Fitting a nanobody to a Pseudomonas DUF2846 protein

The surface our nanobody covered was a patch of strands and adjoining loops on a DUF2846 domain-containing protein from Pseudomonas. It offered hydrophobic side chains, charges of both signs and some exposed backbone. Nothing here was measured: the structures and binding effects were all computed.

The target sequence was: MKRTVGLLALIGALHGCASVPMGDQATDNEMKRFGTIPDMSRIYIYRNETMGAAIKMTVTIDGRVIGATAANTYLVADVPAGPHTIGSDAENLTMLKVNTLPGKNIYVWQEVKMGFGYARSQLHLVPEAEGKEGVLETKLASSL

The starting nanobody was: EVQLVESGGGLVQAGGSLRLSCVASGITSKGKLMAWYRQPPGNERDWVATIIGKDTYYADSVKGRFTVSRDNAKNTLYLQMNSLEPEDTATYYCWDDREEIWGQGTLVTVSS

A model of the two together, with the target as the first chain:
Amino acid sequence: MKRTVGLLALIGALHGCASVPMGDQATDNEMKRFGTIPDMSRIYIYRNETMGAAIKMTVTIDGRVIGATAANTYLVADVPAGPHTIGSDAENLTMLKVNTLPGKNIYVWQEVKMGFGYARSQLHLVPEAEGKEGVLETKLASSL
Amino acid sequence: EVQLVESGGGLVQAGGSLRLSCVASGITSKGKLMAWYRQPPGNERDWVATIIGKDTYYADSVKGRFTVSRDNAKNTLYLQMNSLEPEDTATYYCWDDREEIWGQGTLVTVSS
Repeated sequence: MKRTVGLLALIGALHGCASVPMGDQATDNEMKRFGTIPDMSRIYIYRNETMGAAIKMTVTIDGRVIGATAANTYLVADVPAGPHTIGSDAENLTMLKVNTLPGKNIYVWQEVKMGFGYARSQLHLVPEAEGKEGVLETKLASSL
Repeated sequence: EVQLVESGGGLVQAGGSLRLSCVASGITSKGKLMAWYRQPPGNERDWVATIIGKDTYYADSVKGRFTVSRDNAKNTLYLQMNSLEPEDTATYYCWDDREEIWGQGTLVTVSS
């Protein structure tokens, strides 16, 4: 049984304070060690843009909502190896199909494109080195 | 103010069917992502089904038995539940991504 313990909102001085619930610091630190799970795949979905703060975008994997991202946040989920569909719900709906391998992490960049007064998204599967760098620039949001 | 109102729950025998409805009020735009969850007595809320645009997704436990659909003109989300089992007993909740809100729930009881 996993429960979201709370919201990390200690000081309003953090510019870009997310419009989304934030994960705890210990979990953020642990996920940023980029460990692997032998029979599963870890999917990182990150937004590392500095513009578009406070615009939240719901993220799904195989239809299940795993949380929402804001500027400079990421989400992480562990899935069985195999085919998966990652969704991003912003002004537009974007879906990305990936095929994950056991013991391999994958990294998905949630690109934010400014539209007419609001933001759109596009999902990109990126190389591991690029993905790790992107995730390190961000902070963990709470999963549902 | 946006509100979600679920209806259609009730007592049904195993093997039976029910159709749940969720009417969204106070919304002028179409929902892109809506979902059904359920909370069995004494347990946590579990995901059941999602409709994203025209695509549908289901939890393994209900796949092939439940169908989620939407009528955008009526701003209504549906869950057709067939071949009900006692394990489907739960309060069923509608969820809407636009405001990240929940409805009040509708109780489904499946008797043996």

I numbered each chain sequentially, without an antibody scheme. All three CDRs reached the target, and the binder's framework W47 rested on target G63 and R64. Each variant was built from, and compared with, the best design so far, the current lead.

We began with K32V+E100S. In the binder's CDR1, K32 formed a salt bridge with target D89, hydrogen-bonded to the A90 backbone and touched L93. In CDR3, E100 lay against target K56 in another salt bridge. The way I saw it, the pair was a non-event for predicted binding. V32 kept target L93, and S100 hydrogen-bonded to K56, so apparently neither salt bridge was essential. The starting design remained the current lead.

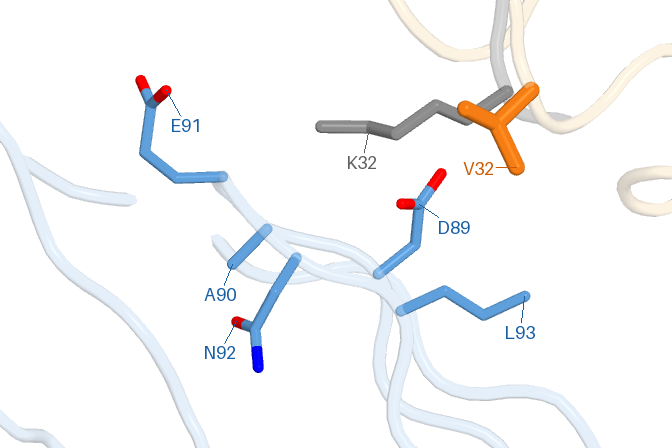
K32V beside target D89, A90 and L93, with the old side chain gray, the new one orange and target residues blue. Each close-up shows one of several predicted models, with close polar atoms joined by dashes; the discussion ignores those that don't recur across predictions.

Next came L33E+I52P. Binder L33 rested on target V65 and D89, and I52, in CDR2, on target T60, L93 and M95. The prediction was that these edits weakened binding greatly. No reliable binding pose emerged. A carboxylate near target D89 could have been repelled, or proline could have distorted the loop.

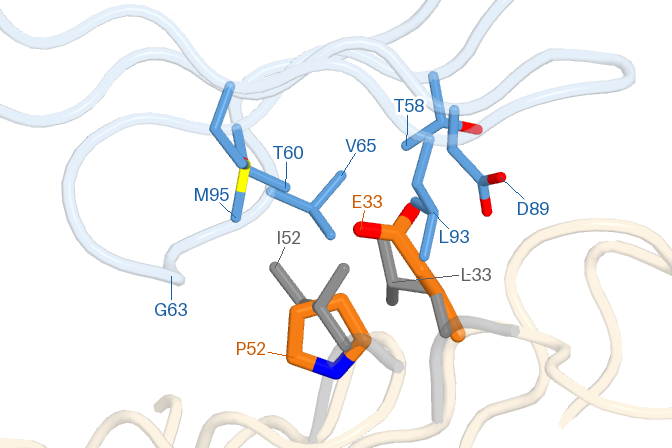
L33E+I52P laid onto the earlier pose, near target T60, V65, D89, L93 and M95.

I52L+Y57L changed the same isoleucine along with CDR2's Y57, which lay over target D62 and G63. With both leucines included, the binder was expected to fall far behind the current lead. Its placement was uncertain. Leucine is hydrophobic too, so I suspected that shape mattered at one or both sites.

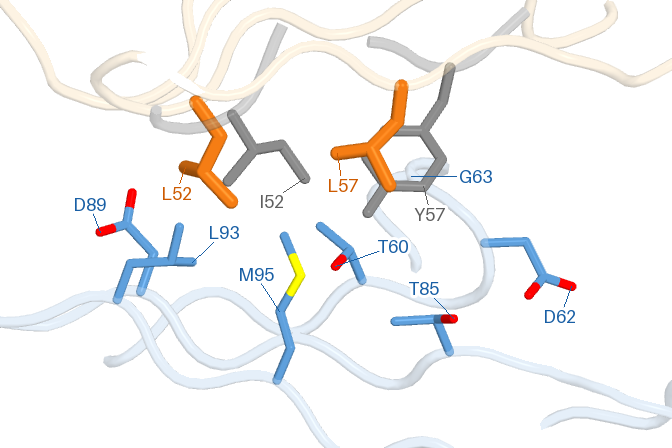
I52L+Y57L near target T60, D62, G63, L93 and M95.

G53S+Y57L paired that tyrosine edit with one at binder G53, which only grazed target L93. Following these edits, the target was predicted to be bound far more weakly. There were no dependable contacts to inspect. The recurring Y57L was a suspect, though losing glycine's flexibility might also have hurt.

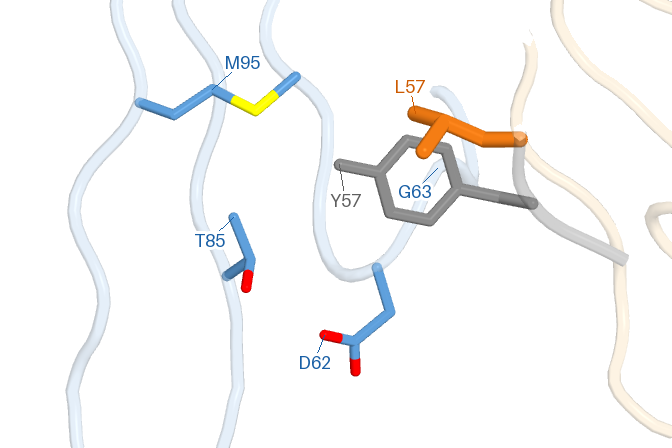
Y57L near target D62, G63, T85 and M95.

K32G+Y57T removed the lysine paired with target D89 and the ring over target D62 and G63. I read the result as a large loss for modelled binding. The complex could not be placed with confidence. Threonine may have covered too little of the target's loop, or glycine may have loosened CDR1.

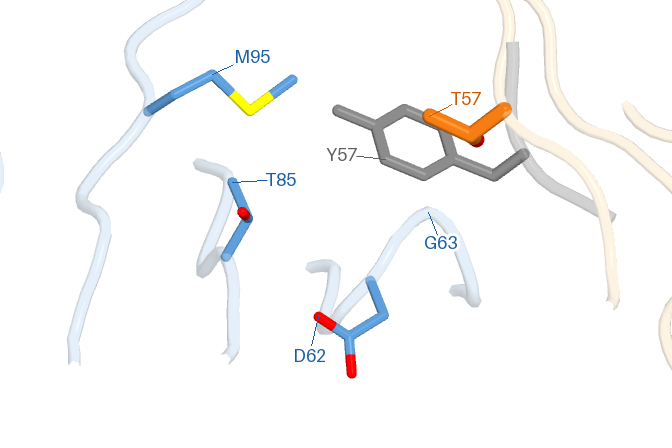
Y57T near target D62, G63, T85 and M95.

I52V+G53A shortened the isoleucine spanning target T60, L93 and M95, and added a methyl group beside L93. The calculation suggested that this weakened binding. V52 reached only target L93, which A53 still just brushed. Lost packing at binder position 52 seemed the likelier cause.

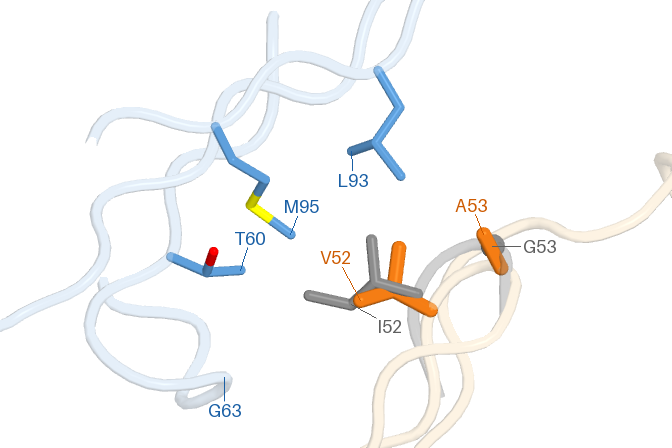
I52V+G53A near target T60, L93 and M95.

Y57K changed only the ring over target D62 and G63. With lysine there, the binder was predicted to underperform the current lead badly, and no convincing pose was found. I inferred that a flexible, positive side chain could not replace the flat ring, even beside an aspartate.

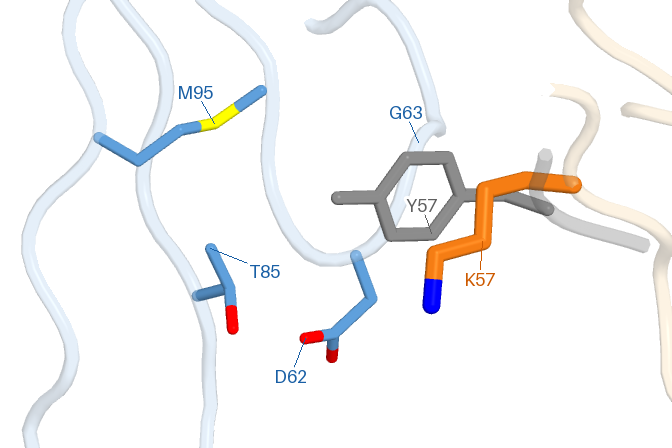
Y57K near target D62, G63, T85 and M95.

T50V altered a CDR2 threonine that touched target G63 and hydrogen-bonded to its backbone. Following this edit, computed binding was far worse, and the pose was unresolved. Valine is nearly threonine's shape but lacks the hydroxyl, which pointed to the hydrogen bond as the missing piece.

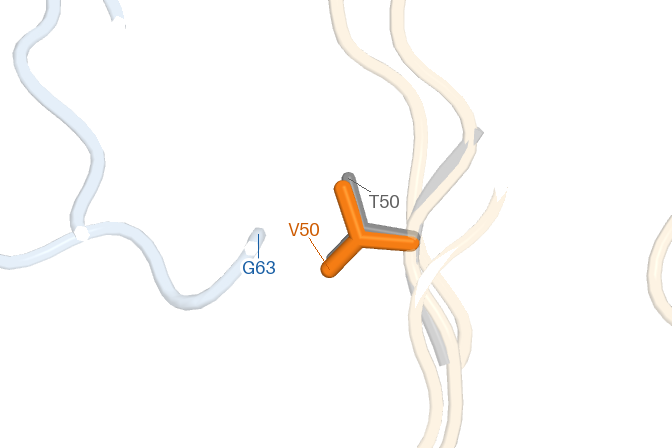
T50V laid onto the earlier pose, beside target G63.

L33M+Y57T replaced the leucine on target V65 and D89, and again the tyrosine on target D62 and G63. As I saw it, this was a heavy loss for predicted binding. No trustworthy arrangement emerged. That fitted a need for the ring, but left methionine's own effect unknown.

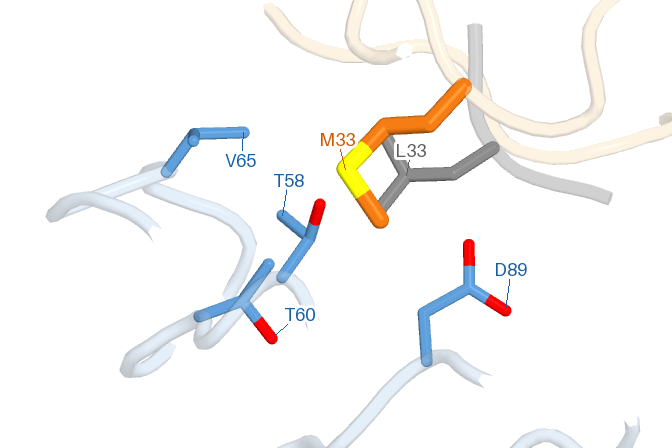
L33M near target T58, T60, V65 and D89.

D97F took us to CDR3, where D97 touched and hydrogen-bonded to target T58 while sitting near the like-charged D89. The forecast was much weaker binding, with no reliable pose. Phenylalanine removed the charge conflict, but was probably too bulky for the space.

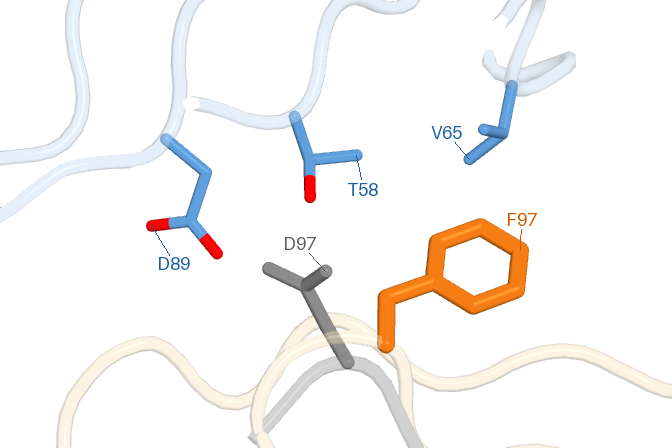
D97F near target T58, V65 and D89.

K32P+D97A replaced that aspartate along with the lysine contacting target D89, A90 and L93. With these included, the binder was expected to track the current lead closely. P32 rested on target D89 and L93, A97 touched target T58, and binder R98 gained a hydrogen bond to the target's A90 backbone. A small residue at 97 seemed tolerable, though opposing effects could have cancelled. The starting design stayed in place.

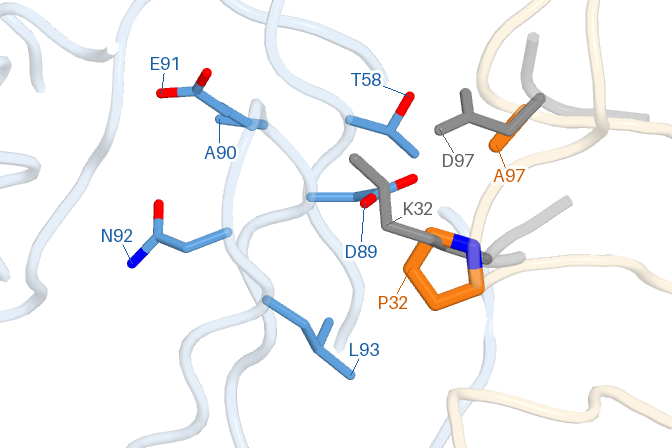
K32P+D97A near target T58, D89, A90 and L93.

Y57F+D97S took the hydroxyl off the ring over target D62 and G63, and the charge off the residue beside target T58 and D89. Following these edits, the target was predicted to be bound better, and this variant became the current lead. F57 kept the ring's contacts and added target T85 and M95, while S97 hydrogen-bonded to both T58 and D89. Binder D55 also reached target M95, and binder K32 lost its salt bridge. Broader packing and trading repulsion for a hydrogen bond were both plausible reasons, which I could not separate.

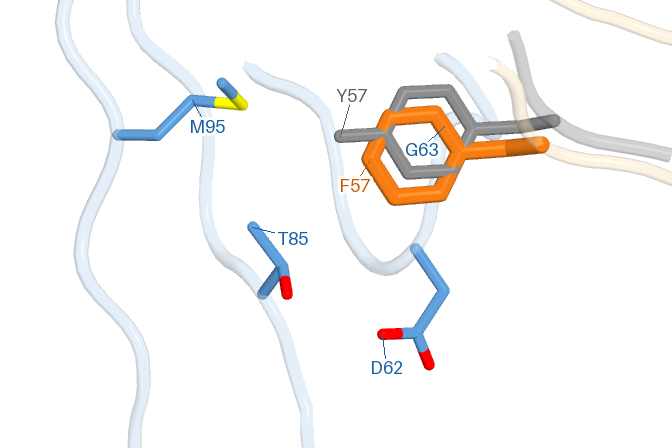
Y57F near target D62, G63, T85 and M95.

On that background came T50A+R98H. Binder T50 held the target's G63 backbone, while CDR3's R98 now paired with target D89 and hydrogen-bonded to the A90 backbone. To my eye, this was a loss for computed binding. A50 touched target G63 without the hydrogen bond, H98 found no lasting partner, and the binder shifted. Losing either polar anchor could have explained it.

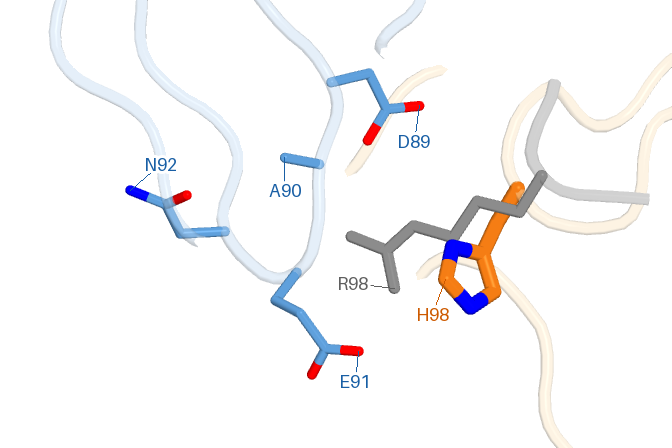
R98H near target D89, A90, E91 and N92.

E100D shortened the acid that formed a salt bridge with target K56. The prediction was that it strengthened binding, so it joined the current lead. D100 kept the bridge and also nestled against the lysine. Perhaps the shorter side chain held its charge in place with less freedom to lose.

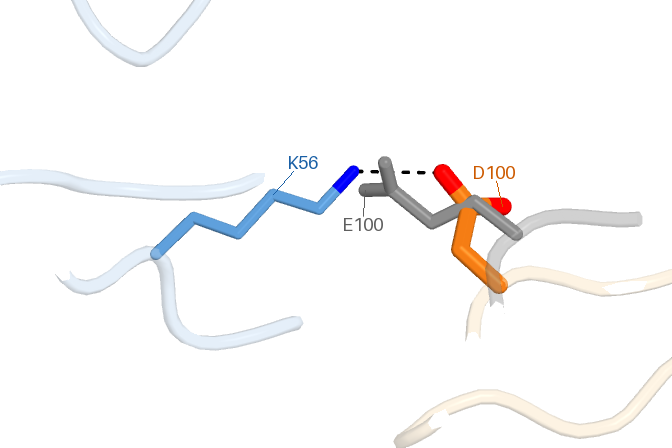
E100D beside target K56.

F57P replaced the ring spanning target D62, G63, T85 and M95. With proline included, the binder was expected to trail the current lead by a wide margin. P57 reached only target D62 and G63. Binder W47 and T50 stopped packing against G63, and binder D55 left target M95. The aromatic ring thus seemed to support its neighbours' contacts too.

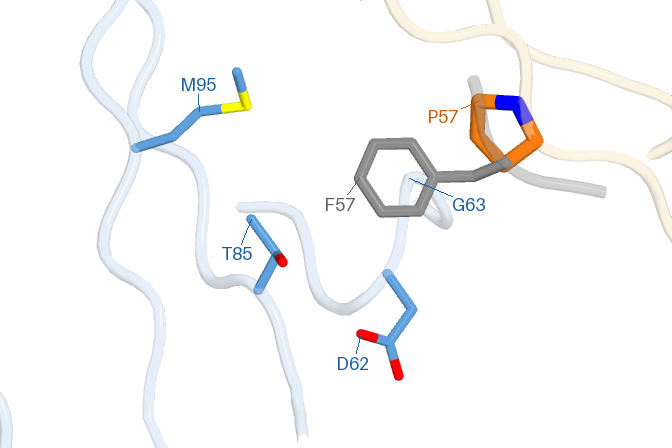
F57P near target D62, G63, T85 and M95.

I52M+D55E changed two CDR2 residues: I52, by then on target L93 and M95, and D55, also on M95. Following these edits, modelled binding improved, and both were carried forward. M52 lay on target T60 and M95, while E55 kept M95 and formed a salt bridge with target K97. Binder D100 lost its packing against target K56 but kept the charge pair. Extra reach at either edited position may have helped.

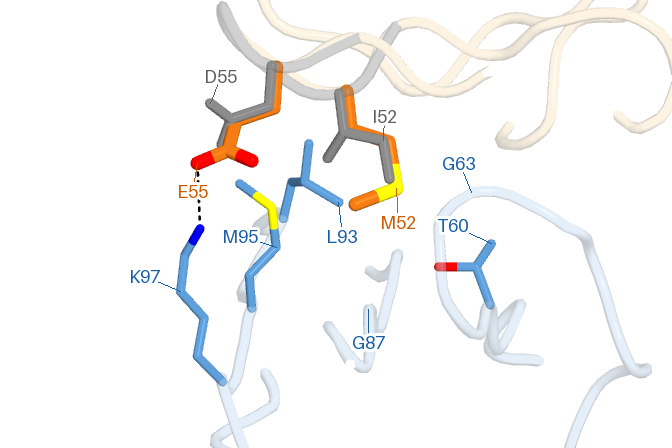
I52M+D55E near target T60, L93, M95 and K97.

M52R+G53P replaced the methionine on target T60 and M95 and the glycine skimming target L93. The way I saw it, this was a large loss for predicted binding. R52 kept target M95 and hydrogen-bonded to the T94 backbone, and P53 pressed on target L93. But the binder shifted, and its E55 lost the bridge to target K97. The new contacts probably came at the cost of CDR2's overall fit.

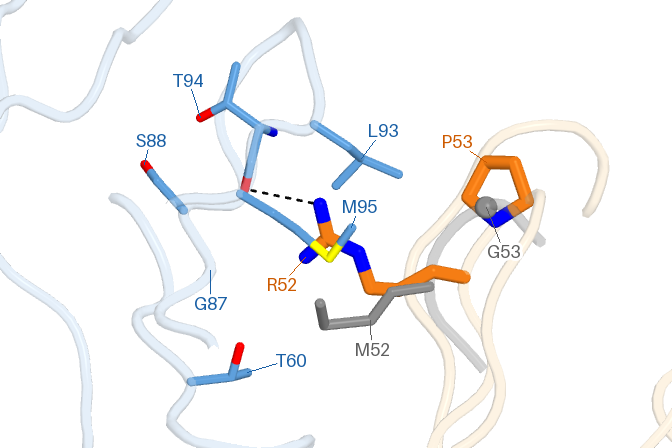
M52R+G53P near target T60, L93, T94 and M95.

The best design overall carried I52M+D55E+Y57F+D97S+E100D. It was predicted to bind far better than the start, with a confidently modelled interface.

Its sequence was: EVQLVESGGGLVQAGGSLRLSCVASGITSKGKLMAWYRQPPGNERDWVATIMGKETFYADSVKGRFTVSRDNAKNTLYLQMNSLEPEDTATYYCWDSREDIWGQGTLVTVSS

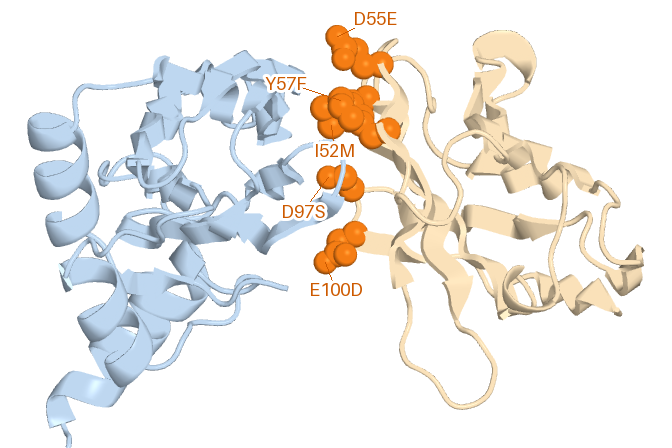
The whole final complex, with the target pale blue, the binder pale orange and side chains that differ from the start as orange spheres.

So what did this target want? Around its D62 and G63 loop, the predictions favored an aromatic ring at binder position 57 and a hydrogen-bonding threonine at 50. These were the best-supported preferences. Along the strands, they favored methionine at binder 52, over target T60 and M95, together with glutamate at 55 reaching target K97. In CDR3, they favored a small, uncharged residue at 97, with serine linking target T58 and D89, though that gain came jointly with F57. Aspartate was preferred to glutamate at binder 100, opposite target K56.

Binder R98 held the backbone of target A90 and E91, and binder L33 covered target D89 and L93, but neither was edited alone. The binder's W47, on target G63 and R64, and W95, on target V65, were never varied, while its K32 looked replaceable.

The predictions argued against losing the aromatic ring at binder 57, removing the hydroxyl at 50 or putting a bulky ring at 97. Less certainly, since the edits came in pairs, they also disfavored proline, arginine or a shorter side chain at 52, and replacing the glycine at 53.